# Antibody Fv variants against a Roadblock/LAMTOR2 domain-containing protein

Target, from an Anaerolineaceae bacterium: MEEQNTKSGSHELVQILVEMNQEGGFPISILTDSQGLAIASASSEGFNADKQSAVVAFIQKTAVQVSKQLGFSASEEISLLDADGKHLICRSFKSGGYDLILSVMIPDRSSPYRRVTSAAINKIINVWKNYWK

Starting Fv, numbered sequentially along each chain: VH: QVQLQQSGPELVKPGVSVKISCKASGYTFTSYGIYWVKQRPGQGLEWIGWIFPSSGYTKYNEKFKGKATLTADTSSSTASMQLSSLTSEDSAVYFCARIVRDALDYWGQGTSVTVSS VL: DIVLTQSPASLAVSLGQRATISCRASESLLFIRNNDLNWYQQKPGQPPKLLIYRASNLESGIPARFSGSGSRTDFTLTINPVEADDVATYYCQQVKDEPYTFGSGTKLEIK

The two are predicted to dock like this:
Amino acid sequence: MEEQNTKSGSHELVQILVEMNQEGGFPISILTDSQGLAIASASSEGFNADKQSAVVAFIQKTAVQVSKQLGFSASEEISLLDADGKHLICRSFKSGGYDLILSVMIPDRSSPYRRVTSAAINKIINVWKNYWK
Amino acid sequence: QVQLQQSGPELVKPGVSVKISCKASGYTFTSYGIYWVKQRPGQGLEWIGWIFPSSGYTKYNEKFKGKATLTADTSSSTASMQLSSLTSEDSAVYFCARIVRDALDYWGQGTSVTVSS
Amino acid sequence: DIVLTQSPASLAVSLGQRATISCRASESLLFIRNNDLNWYQQKPGQPPKLLIYRASNLESGIPARFSGSGSRTDFTLTINPVEADDVATYYCQQVKDEPYTFGSGTKLEIK
Repeated sequence: MEEQNTKSGSHELVQILVEMNQEGGFPISILTDSQGLAIASASSEGFNADKQSAVVAFIQKTAVQVSKQLGFSASEEISLLDADGKHLICRSFKSGGYDLILSVMIPDRSSPYRRVTSAAINKIINVWKNYWK
Repeated sequence: QVQLQQSGPELVKPGVSVKISCKASGYTFTSYGIYWVKQRPGQGLEWIGWIFPSSGYTKYNEKFKGKATLTADTSSSTASMQLSSLTSEDSAVYFCARIVRDALDYWGQGTSVTVSS
Repeated sequence: DIVLTQSPASLAVSLGQRATISCRASESLLFIRNNDLNWYQQKPGQPPKLLIYRASNLESGIPARFSGSGSRTDFTLTINPVEADDVATYYCQQVKDEPYTFGSGTKLEIK
């Protein structure tokens, strides 16, 4: 489905994602809730934010089952690294009573992501408390 | 104190291009997005697109893709919109406006474009 | 596209009375806990001026006689009491989904 409803969210959230993508070299990033509702997205040509939101929702549901079966606490980060060195990162965080997920695609596994995505998460938390407290 | 000063009126012939400038003052230009809005006489308002000056990232109303090109020059604190291949349907007043909290809190004074046939 | 239908298209209100302007969206504008609906005032020869953001928040510097209410698809701008300075056209705007759209406008006159 090629809808762009919720991924057009707050302009400030989109700005944070765009700047994060430029700094980190990410062709796509998505902010969702735990149910896969796309809150904001920023993507280059050839990337489908709706498909990635659905994938992130599926990954999070599986992570919940893994945590239940293996006795893990709530997942903070999920990483999928393919044979070609592509890297999908899903980082979970909380703000204002909501469970949120920042996901980024990293086409070169050697590219660092933790500082860039952590800085973006902090900015998202500040925007979130002003909008959805 | 926040001000968006737009360039003056344009009277042009069909088929040419025009560039409307929007110079920002009184705030940090790179911290906020800029919206462009079209208003035809006696008609409502239409969103054309927006730009983040810090990155140059743009989003366009599909209706205006190919018609409008948005740019920003951070050294002069100026956002610009180029309208190409003008027709009588492009005759309107065009506004730039600053985006804060998904609302347009400060607007330029408007630039009248008249395409004479 | 989300269509915003304003009603009435024009109204005439006596000084000191209440004016009520409606904006109805073709889809819910509720995004999480906020309704992504803004109100603007435009006087002839001037740019629009922001009055209300996120359905009910009064912009700084706007008189308290302006208020916004409503949720999801049905929104109201209320002016009470109406003053001579309020002669203008009023527009609602949704910023939930692209393309971002405006209502057709409501012209307020003093009778």

All structures and binding effects described here are computed, not measured.

## Contacts with the target helices and sheet

Heavy Ile99Thr + light Tyr100Trp alters CDR-H3 and CDR-L3 residues that both rest against target His11. Our model estimates that the pair weakens binding, so the starting design remains the incumbent. No reliable pose emerges; a smaller polar side chain and a larger ring may together fit the histidine poorly.

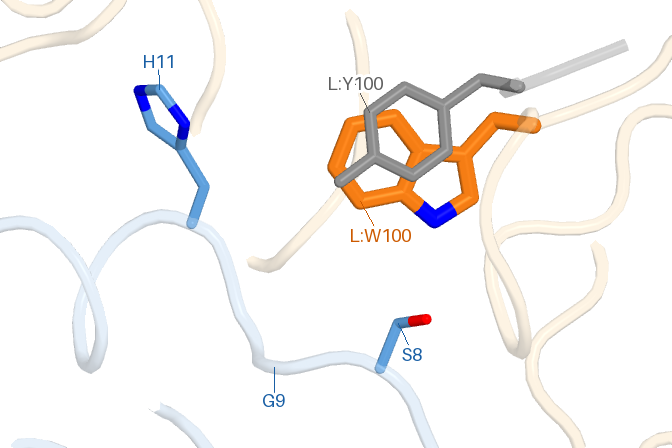
Light Tyr100Trp near target Ser8, Gly9 and His11, with the old side chain gray, the new one orange and target residues blue. Only one of the repeated predictions is pictured each time, with dashes for its possible hydrogen bonds; the text goes by what most predictions agree on, which may be fewer bonds.

Heavy Tyr57Ser + light Asn34Met replaces a CDR-H2 ring lying against target Val18 and a CDR-L1 amide hydrogen-bonded to the target Tyr131 backbone. The variant shows greatly reduced predicted binding and is discarded. Its placement is uncertain, but serine offers little nonpolar surface and methionine cannot replace the amide's bond.

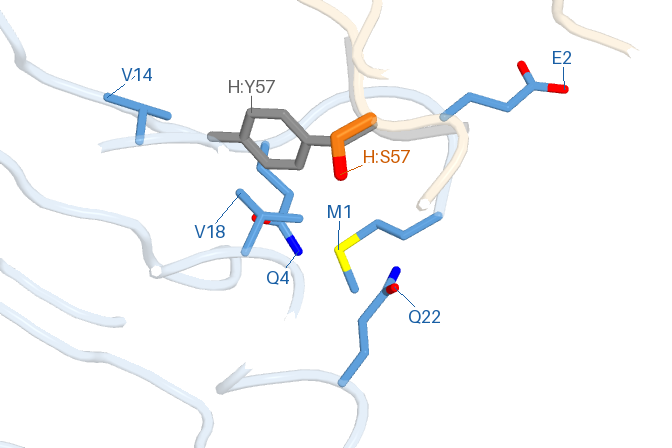
Heavy Tyr57Ser with target residues including Gln4, Val14 and Val18.

In heavy Ser54Tyr + light Ile32Leu, the original CDR-H2 serine hydrogen-bonds to target Glu19, and the CDR-L1 isoleucine nestles among target Ile39, Tyr98, Trp128 and Trp132. Predicted affinity is about level, and the incumbent stays. The tyrosine packs against target Glu19 instead. The leucine gains target Leu37 and a backbone bond to target Tyr98, while both it and light Arg33 lose target Trp132. These exchanges may roughly cancel.

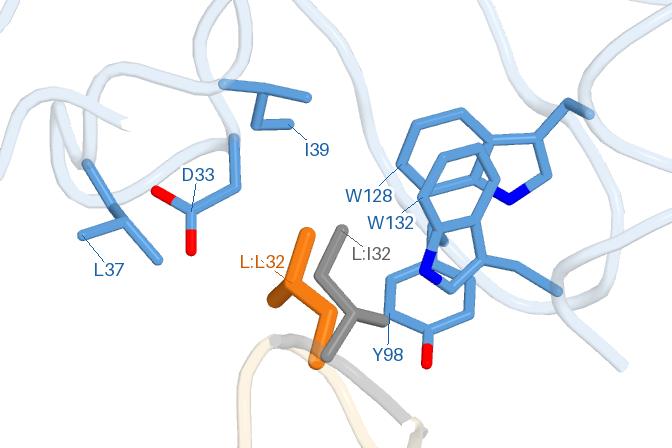
Light Ile32Leu among target Leu37, Ile39, Tyr98, Trp128 and Trp132.

Heavy Ile99Phe + light Asn34Pro again changes contacts with target His11 and the target Tyr131 backbone. Compared with the incumbent, it is predicted to reduce affinity sharply and is dropped. No dependable pose results. Phenylalanine may crowd the histidine, and proline may distort CDR-L1.

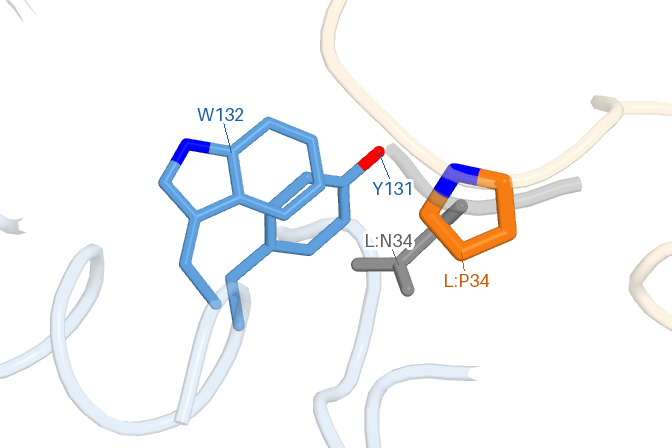
Light Asn34Pro beside target Tyr131 and Trp132.

Heavy Trp50Thr + light Arg33Tyr removes a CDR-H2 indole that hydrogen-bonds to target His11 and covers it and target Val14. It also removes a CDR-L1 arginine that bonds to target Tyr98 and lies against it and target Trp132. Our model estimates much weaker binding, and neither edit is kept. The pose is unresolved, so either loss could be responsible.

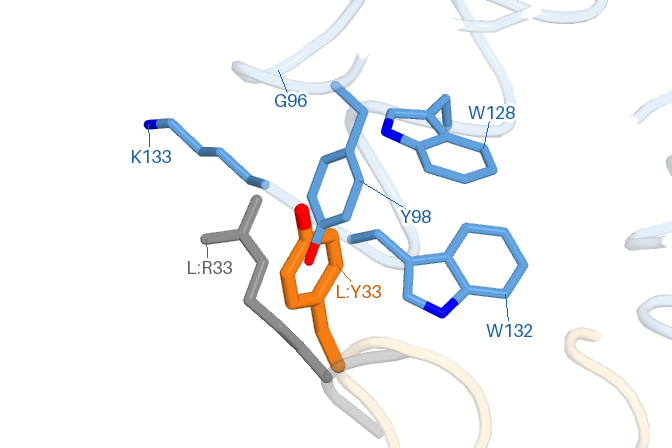
Light Arg33Tyr, overlaid on the incumbent's pose, near target Tyr98, Trp128 and Trp132.

Light Phe31Asp + Arg33Ala changes that arginine and a CDR-L1 phenylalanine that touches target Ile39 and bonds through its backbone to target Trp132. The variant shows far poorer predicted binding and is set aside. It has no trustworthy pose; a carboxylate and a methyl group probably suit this largely hydrophobic patch badly.

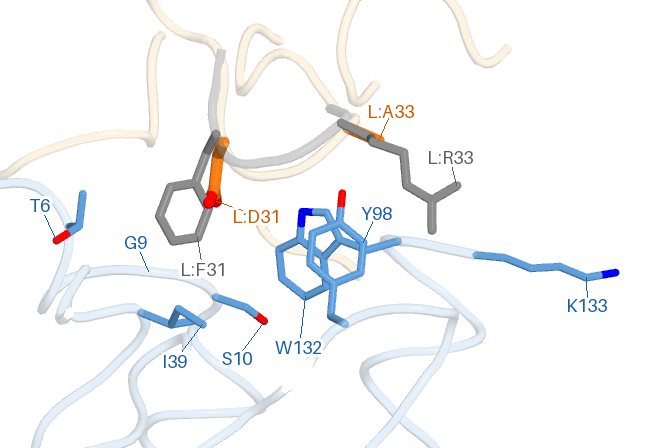
Light Phe31Asp + Arg33Ala, overlaid on the incumbent's pose, near target Ile39, Tyr98 and Trp132.

## Around target His11, Gln15 and Glu19

Heavy Ser54Lys + light Glu98Gly changes the serine bonded to target Glu19 and a CDR-L3 glutamate that grazes target Ser8. The result is a predicted affinity gain, and this variant becomes the incumbent. The lysine forms a salt bridge with target Glu19, while the glycine makes no lasting contact. Heavy Tyr35 gains a hydrogen bond to target His11, and the heavy Gly33 backbone gains one to target Gln15. Charge pairing plausibly helps, though neither edit is tested alone.

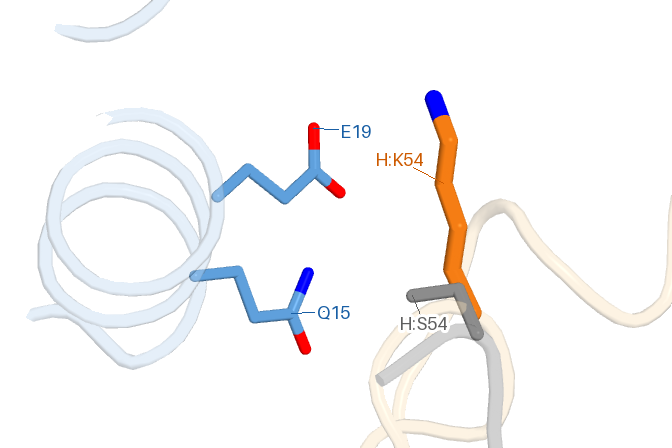
Heavy Ser54Lys with target Gln15 and Glu19.

Heavy Trp50Leu + light Asp97His replaces the indole, now against target His11, Val14 and Gln15, and a CDR-L3 aspartate with no stable contact. Relative to the incumbent, the pair is predicted to enhance affinity, and both edits are carried forward. The leucine only brushes target His11, but heavy Phe52 picks up target His11 and Val14. The new histidine meets target Lys7, and the heavy Ser55 backbone bonds to target Gln22. Heavy Phe52 may be compensating for the indole, and removing an acid may also help.

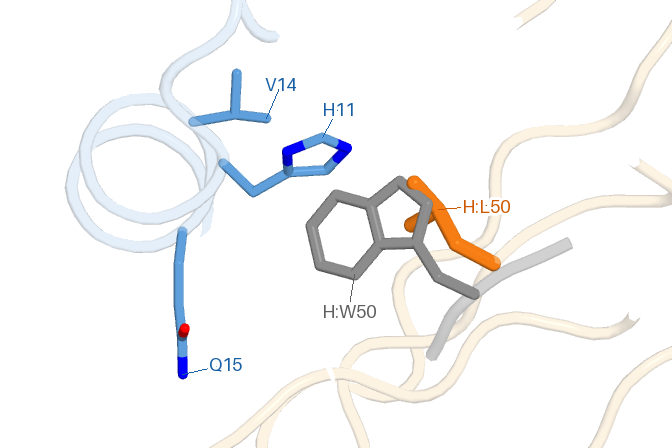
Heavy Trp50Leu with target His11, Val14 and Gln15.

Heavy Ser31Asn + light Asp36Lys changes CDR-H1 and CDR-L1 residues that lightly touch target Gln15 and Tyr131, respectively. Our model estimates stronger binding, making this the new incumbent. The asparagine's backbone bonds to target Gln15, and the lysine bonds to target Tyr131 and the target Gly9 backbone. Heavy Tyr57 gains a bond to target Thr6. These additions seem to outweigh the loss of light Asn34's bond and the approach of heavy Lys54 to the like-charged target Lys123.

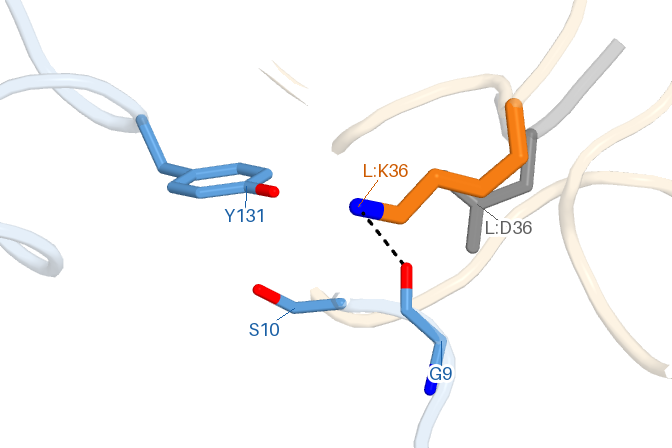
Light Asp36Lys with target Gly9, Ser10 and Tyr131.

Heavy Tyr57Leu + Ile99Ser removes the tyrosine, which now spans target Gln4, Thr6 and Val18, and the isoleucine against target His11. The variant shows greatly reduced predicted binding and is not retained. Its pose is uncertain, but leucine lacks the hydroxyl that bonded to target Thr6, and serine probably covers the histidine poorly.

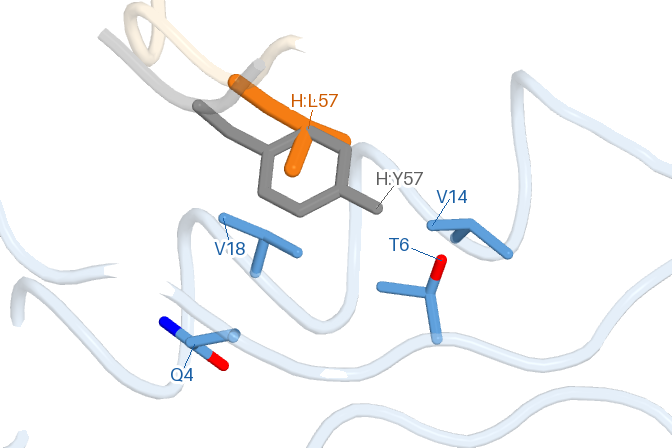
Heavy Tyr57Leu with target Gln4, Thr6, Val14 and Val18.

Heavy Phe52Leu + light Phe31Trp changes a CDR-H2 ring against target His11, Val14 and Gln15, and a CDR-L1 ring against target Gly9 and Ile39. A large affinity loss is predicted, so the incumbent stands. The tryptophan adds target Ser8, Ser10 and Trp132, but the leucine keeps only target Gln15, and heavy Asn31 and Ser55 lose their backbone bonds. A looser hold on the helix likely outweighs the added contacts.

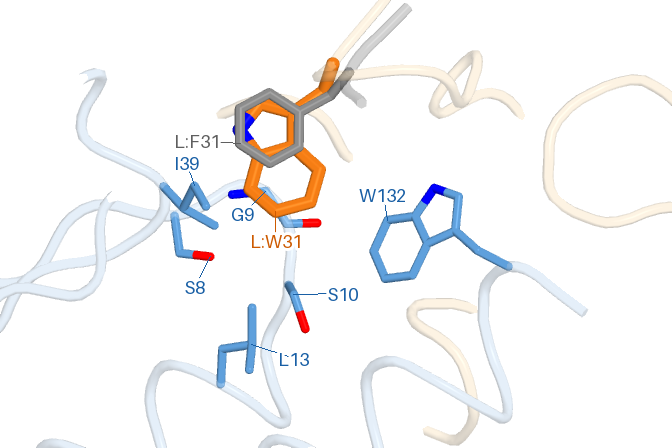
Light Phe31Trp with target residues including Ser8, Gly9, Ser10, Ile39 and Trp132.

Heavy Tyr35Ser + Phe52Leu pairs the same leucine with removal of the CDR-H1 tyrosine that packs against and bonds to target His11. Compared with the incumbent, it is predicted to lower affinity steeply and is discarded. No reliable pose is found, perhaps because the histidine loses two aromatic neighbors.

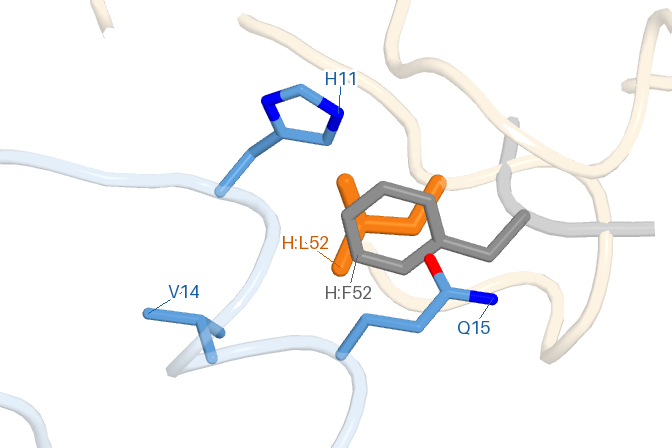
Heavy Phe52Leu with target His11, Val14 and Gln15.

## The interface rim

Heavy Thr30Asn + light Asn34Tyr changes a CDR-H1 threonine skimming target Gln15 and Glu19, and an asparagine now only grazing target Tyr131 and Trp132. Our model estimates diminished binding, and the edits are dropped. The new asparagine's backbone bonds to target Gln15, and the tyrosine engages both target rings. However, the pose shifts, and heavy Asn31 and Tyr57 lose their hydrogen bonds. Heavy Lys54 regains its salt bridge, so the contacts do not clearly explain the decline.

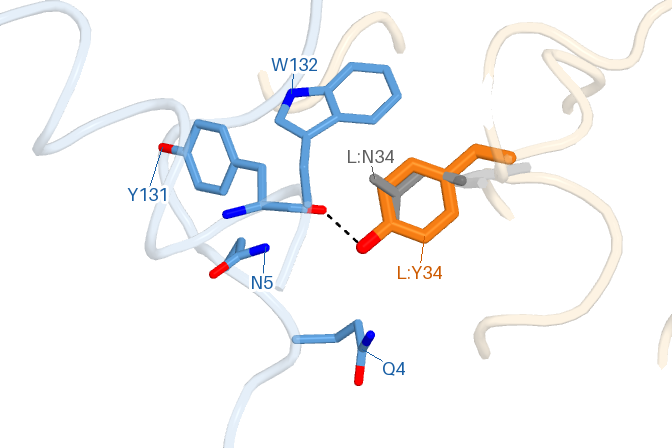
Light Asn34Tyr with target Gln4, Asn5, Tyr131 and Trp132.

Heavy Tyr32His + Arg101Ser alters CDR-H1 and CDR-H3 residues in marginal contact with target Gln15 and Glu12, respectively. The variant shows reduced predicted binding, leaving the incumbent in place. The histidine makes no steady contact, while the serine bonds to target Ser8 and Glu12. The pose again shifts and the same heavy Asn31 and Tyr57 bonds break, which may cost more than the serine adds.

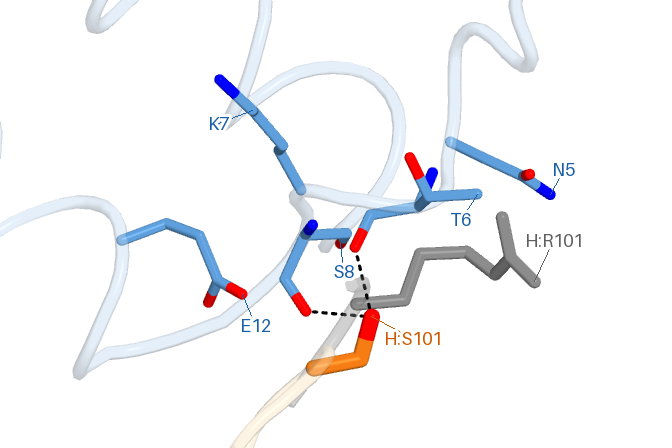
Heavy Arg101Ser with target residues including Lys7, Ser8 and Glu12.

## The resulting interface

The best design carries heavy Ser31Asn + Trp50Leu + Ser54Lys and light Asp36Lys + Asp97His + Glu98Gly. It is predicted to bind far better than the start, with a confidently modelled interface.

Final Fv: VH: QVQLQQSGPELVKPGVSVKISCKASGYTFTNYGIYWVKQRPGQGLEWIGLIFPKSGYTKYNEKFKGKATLTADTSSSTASMQLSSLTSEDSAVYFCARIVRDALDYWGQGTSVTVSS VL: DIVLTQSPASLAVSLGQRATISCRASESLLFIRNNKLNWYQQKPGQPPKLLIYRASNLESGIPARFSGSGSRTDFTLTINPVEADDVATYYCQQVKHGPYTFGSGTKLEIK

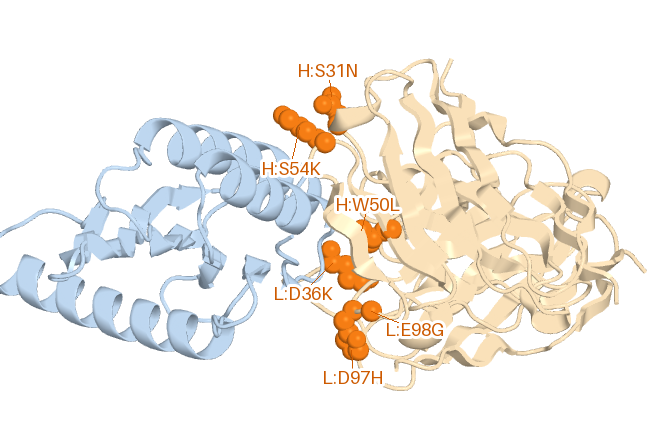
The final complex, with the target pale blue, the binder pale orange and side chains that differ from the start as orange spheres.

The predictions favor enclosing target His11 with aromatics at heavy 35, heavy 52 and light 100, isoleucine at heavy 99, and a hydrogen-bonding aspartate at heavy 102. Heavy 50 can be leucine in this setting, and tyrosine at heavy 57 links target Thr6 and Val18. The target patch of Ile39, Tyr98, Trp128 and Trp132 suits hydrophobic residues at light 31 and 32, with arginine at light 33.

At the edges, the predictions favor lysine at heavy 54 near target Glu19, although its salt bridge is not consistent, and lysine at light 36 between target Gly9 and Tyr131. Each improving variant also removes a light-chain acid. The predictions discourage shrinking heavy Phe52 or Tyr57, replacing heavy Ile99 or light Arg33, and adding rim contacts that shift the pose. Because every variant combines edits, these preferences for individual positions remain inferences.